# Substitutions in a nanobody designed against RNA polymerase subunit sigma-24

The target was RNA polymerase subunit sigma-24 from Bacillota, possibly represented here by a single domain. The site was a helical surface on which aliphatic side chains lay among polar and charged ones.

Target sequence: MTKKITKKELKQIKHLKSEIEMLKKQVENLDYVVTTDTVKGSTPYFPYIERNIKITGIDYKDYNRRLKRLQRMLRRRIEELMDLVEQANEYIGSIEDSLMRQILTLRYINGLTWEQVAASIGGNNTADSVRKAAERFLAKG

Starting nanobody (VHH, 114 residues): QVQLVESGGGLVQVGGSLRLSCVVSGSIFNSSFVGWYRQAPGKRREMVADIFALGITFYAGSVKGRFTISRDNAKKTSYLQMNNVKPEDTGVYYCRLRSKRSYWGQGTQVTVSS

All structures and effects on binding came from a structure prediction model, and none was measured. Residues were numbered sequentially along each chain, without an antibody numbering scheme.

In the starting model, the binder's CDR2 made most of the contacts, lying against target Val27, Leu67, Gln71, Leu74, Arg75 and Ile78. CDR1 added Phe33, and framework residues reached target Leu30, Tyr60 and Asn64. Each step made one substitution in the reference, meaning the best design up to that point.

## Step 1: Arg98 to Glu

Binder Arg98, in CDR3, lay close to the like-charged target Arg75. With Glu in its place, the binder was predicted to bind more tightly. Glu98 formed a salt bridge with Arg75, so the gain probably came from turning a repulsion into an attraction. This variant became the reference.

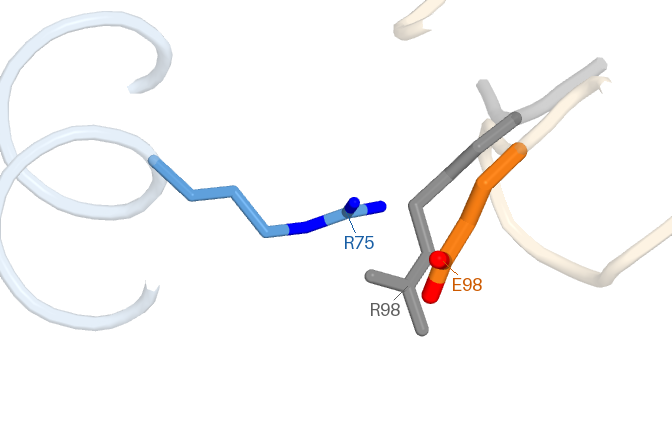
Arg98 to Glu beside target Arg75, with the old side chain in gray, the new one in orange and the target in blue. Only one of the repeated predictions is pictured each time, with dashes for its possible hydrogen bonds; the discussion ignores those that don't recur across predictions.

## Step 2: Phe58 to Tyr

Binder Phe58, in CDR2, rested against target Val27, Leu67, Gln71 and Leu74. When it was changed to Tyr, predicted binding was far worse, and the model could not place the binder with confidence. Tyr adds only a hydroxyl, but that group lengthens the ring and needs a hydrogen-bond partner, which this largely nonpolar patch may not have offered. Phe58 was retained.

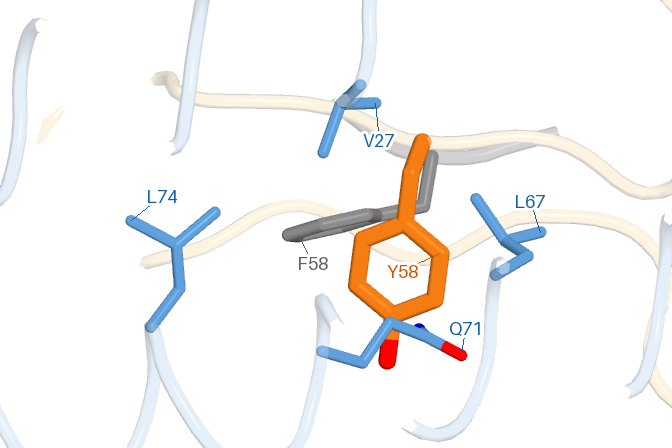
Phe58 to Tyr, laid onto the reference pose, with target Val27, Leu67, Gln71 and Leu74.

## Step 3: Asp50 to Tyr

Binder Asp50, in CDR2, was hydrogen-bonded to target Gln71. Substituting Tyr amounted to a large downgrade in predicted binding, and no reliable arrangement of the complex emerged. A bulky ring probably could not reproduce the short polar link, and it also removed a negative charge from a binder facing Arg75. The reference was unchanged.

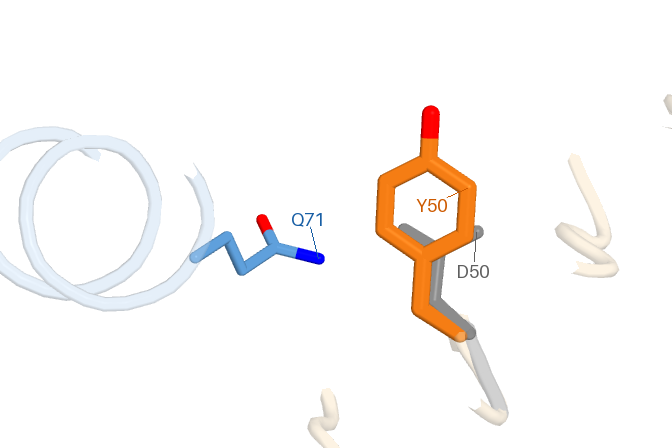
Asp50 to Tyr, superimposed on the reference pose, with target Gln71.

## Step 4: Phe52 to His

Binder Phe52, in CDR2, contacted target Gln71, Leu74, Arg75 and Ile78. The change to His reinforced the modelled interaction, and the binder shifted on the target.

His52 now lay against Ile78 and Met82. Binder Asp50 gave up its hydrogen bond to Gln71 and formed a salt bridge with Arg75, while binder Ile56 gained contact with Ile78. Binder Phe58 left Val27 and Leu67 and reached Arg75, covering the same four target residues that Phe52 had covered. The smaller, more polar ring may have allowed this repositioning, in which case the benefit belonged to the rearranged interface as a whole. His52 was carried forward with Glu98.

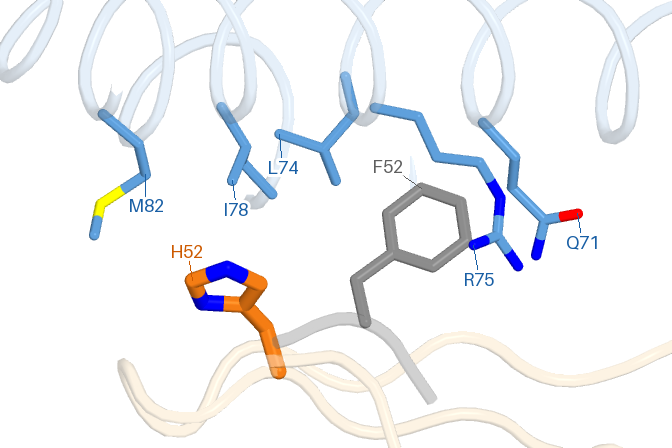
Phe52 to His, with target Gln71, Leu74, Arg75, Ile78 and Met82.

## Step 5: Phe58 to Lys

In the shifted pose, binder Phe58 lay on target Gln71, Leu74, Arg75 and Ile78. With Lys at this position, the binder was expected to bind far less tightly, and its placement became uncertain. Lys lacks a broad flat face and would bring a positive charge near Arg75, either of which could have contributed. The substitution was discarded.

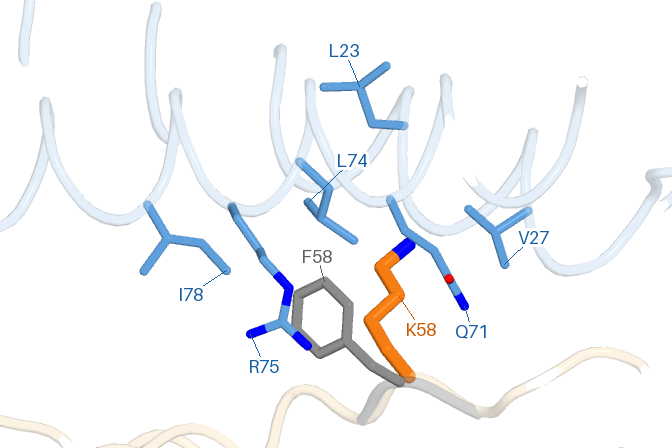
Phe58 to Lys, laid onto the reference pose, with target Leu23, Val27, Gln71, Leu74, Arg75 and Ile78.

## Step 6: Leu54 to Val

Binder Leu54, in CDR2, touched target Met82. When it was shortened to Val, predicted binding was worse. Val54 still touched Met82, so no lost partner accounted for the result. The shorter, beta-branched side chain may have covered the methionine less well or suited the loop less well. Leu54 was kept.

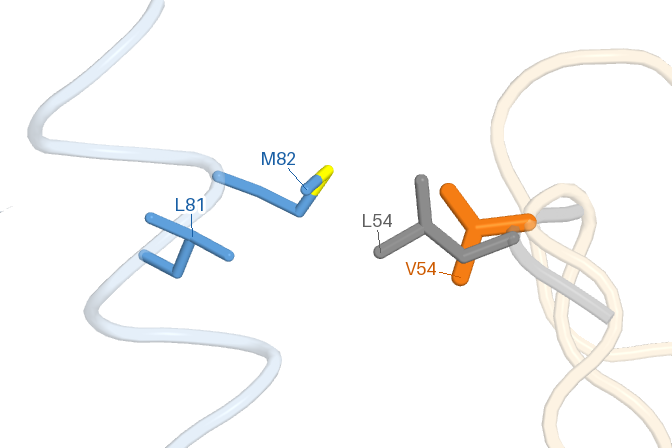
Leu54 to Val, with target Leu81 and Met82.

## Step 7: Asn30 to Asp

Binder Asn30, in CDR1, had no consistent contact with the target. Its replacement by Asp was roughly neutral for predicted binding. Asp30 also lacked a steady partner, which suggested that added negative charge did little when it had nothing to pair with. The reference kept Asn30.

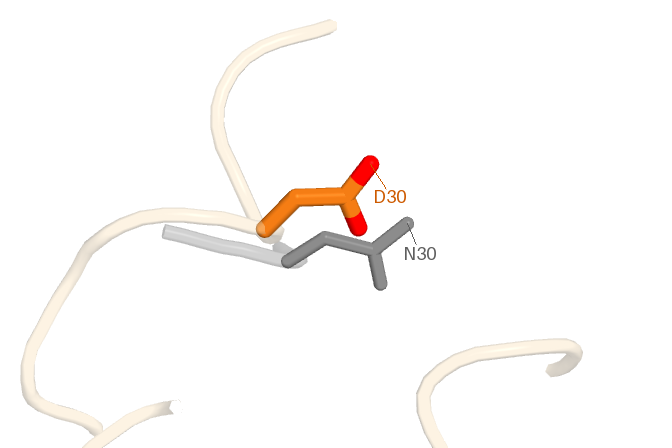
Asn30 to Asp, with no target residue close enough to be drawn.

## Step 8: Phe33 to Tyr

Binder Phe33, in CDR1, rested on target Ile78. The substitution to Tyr strengthened the computed interaction. Tyr33 itself only grazed Arg75 and Ile78, but binder Lys64, in the framework, gained packing against target Val27 and Leu67.

The contacts of Tyr33 therefore did not explain the gain. Its hydroxyl may have been acceptable at the margin of the interface while subtly changing how the binder sat. Tyr33 joined His52 and Glu98 in the reference.

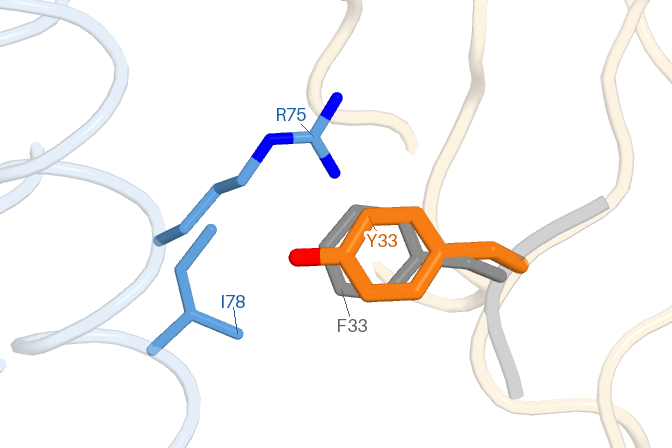
Phe33 to Tyr, with target Arg75 and Ile78.

## Step 9: Phe58 to Ile

Binder Phe58 still covered target Gln71, Leu74, Arg75 and Ile78. With Ile there, the binder appeared in the model to bind far less tightly and had no dependable pose. Ile is nonpolar but shorter and branched, so hydrophobicity alone seemed insufficient to span these four residues. Phe58 remained.

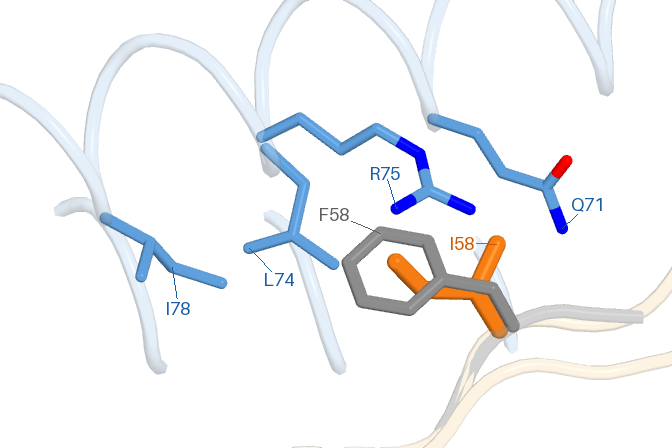
Phe58 to Ile, superimposed on the reference pose, with target Gln71, Leu74, Arg75 and Ile78.

## Step 10: Phe58 to Trp

The same binder Phe58, on target Gln71, Leu74, Arg75 and Ile78, was next exchanged for the larger aromatic Trp. Predicted binding was far worse, and the model did not settle on a confident complex. Taken with the Tyr result, this suggested that an aromatic ring was not enough and that there was little room for anything larger than a phenyl group. The reference stood.

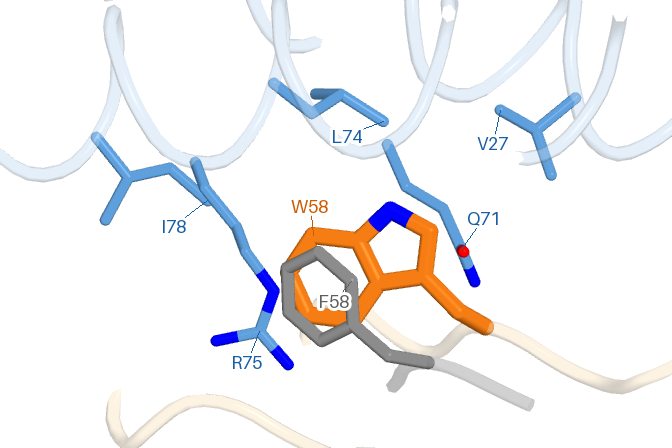
Phe58 to Trp, with target Val27, Gln71, Leu74, Arg75 and Ile78.

## Step 11: His52 to Tyr

Binder His52 contacted target Ile78 and Met82. Changing it to Tyr was a major downgrade in modelled binding and left the binder's position unresolved. The predictions at this position ran from His through Phe to Tyr, worsening as the side chain grew. Size thus seemed a likelier constraint than polarity, since both His and Tyr can form hydrogen bonds. His52 was retained.

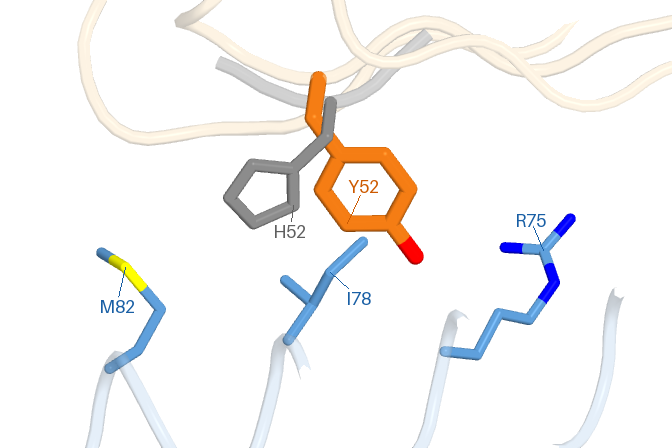
His52 to Tyr, laid onto the reference pose, with target Arg75, Ile78 and Met82.

## Step 12: Phe58 to Met

Binder Phe58, packed against target Gln71, Leu74, Arg75 and Ile78, was replaced by the flexible, nonpolar Met. The predicted interaction was severely undermined, and no trustworthy pose was obtained. Met approaches Phe in volume and can adapt its shape, so the result pointed to a need for the rigid, flat ring itself. The variant was not adopted.

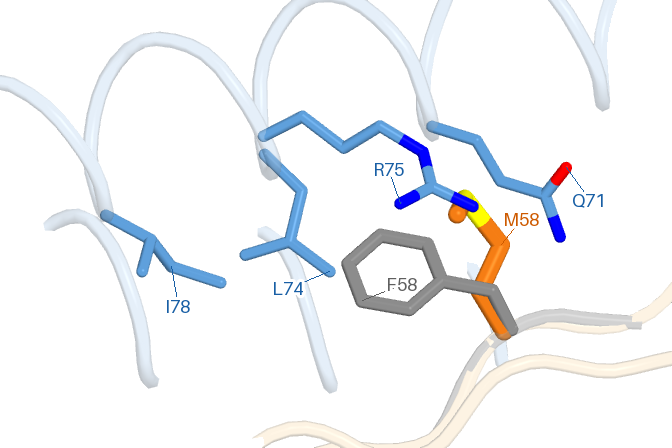
Phe58 to Met, superimposed on the reference pose, with target Gln71, Leu74, Arg75 and Ile78.

## Step 13: Tyr33 to Leu

Binder Tyr33 made only glancing contact with target Arg75 and Ile78. With Leu substituted, the binder was predicted to bind far less tightly and could not be docked with confidence. Such light contacts did not account for so large an effect. The ring, shared by Phe and Tyr, may have supported the neighboring binder residues that faced the target. Tyr33 stayed.

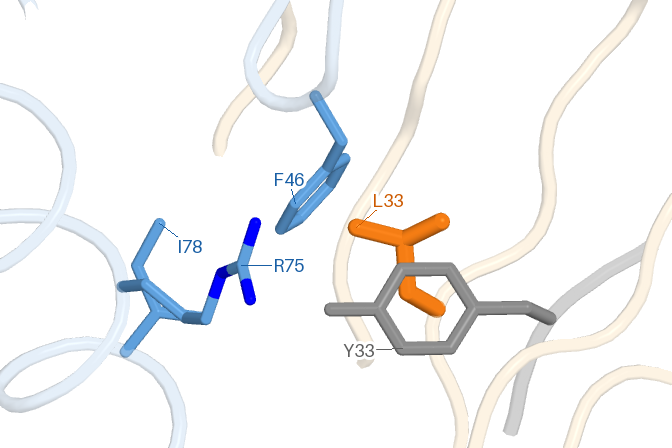
Tyr33 to Leu, with target Phe46, Arg75 and Ile78.

## Step 14: Tyr33 to Trp

Binder Tyr33, brushing target Arg75 and Ile78, was then enlarged to Trp. Binding was computed to be far worse, again without a well-defined pose. Both Phe and Tyr had supported an interface, whereas Leu and Trp had not, so the position appeared to suit a single six-membered ring. The wider indole may have crowded its neighbors. The reference was unchanged.

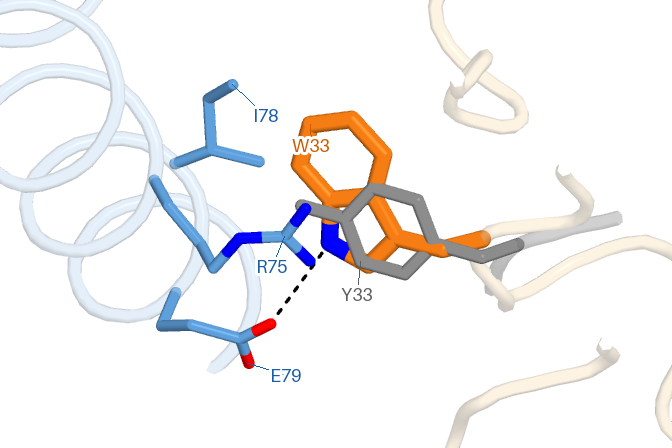
Tyr33 to Trp, with target Arg75, Ile78 and Glu79.

## Step 15: Asp50 to Tyr

This substitution was revisited in the current reference, where binder Asp50 formed a salt bridge with target Arg75. It proved a large downgrade in predicted binding, and the model found no convincing placement. Tyr had now been disfavored whether Asp50 was paired with Gln71 or with Arg75, consistent with a need for a small polar or acidic side chain in both poses. Asp50 was kept.

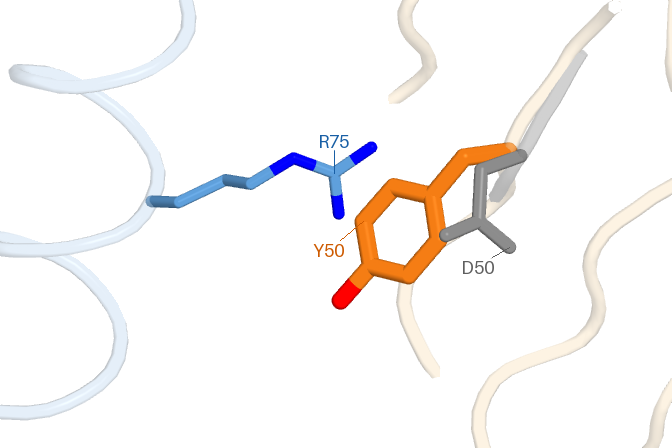
Asp50 to Tyr, laid onto the reference pose, with target Arg75.

## The final design

The best design overall carried Phe33 to Tyr, Phe52 to His and Arg98 to Glu. It was predicted to bind far better than the starting nanobody, and its interface was modelled with confidence.

Final sequence: QVQLVESGGGLVQVGGSLRLSCVVSGSIFNSSYVGWYRQAPGKRREMVADIHALGITFYAGSVKGRFTISRDNAKKTSYLQMNNVKPEDTGVYYCRLESKRSYWGQGTQVTVSS

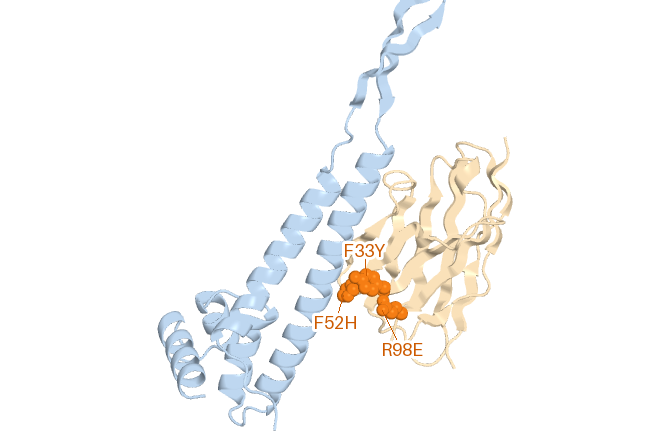
The whole final complex, with the target in pale blue, the binder in pale orange and the side chains that differ from the start as orange spheres.

## What the predictions favored for this target

The predictions favored a CDR2 laid along the target helix from Gln71 to Met82. Binder Phe58 was central, covering Gln71, Leu74, Arg75 and Ile78, and none of Tyr, Lys, Ile, Trp or Met could replace it. Beside it, the compact His52 met Ile78 and Met82, and Leu54 was preferred to Val against Met82.

Other contacts were present but were not probed by substitution. Binder Ile56 packed against target Lys24, Leu74 and Ile78, and the backbone of binder Tyr59 hydrogen-bonded to Gln71. Binder Lys64 lay on target Val27 and Leu67 and formed hydrogen bonds to Tyr63 and the Val27 backbone.

Acidic side chains were favored near target Arg75. Binder Asp50 supplied the salt bridge in the final model. Glu98 had paired with Arg75 when introduced, although that pairing was not among the final contacts. At binder position 33, Tyr was preferred and Phe was workable, while an acid at position 30, away from the target, made little difference.

The models argued against positive charge near Arg75, Tyr at binder positions 50 or 52, Leu or Trp at 33, a shortening to Val at 54, and any tested departure from Phe at 58.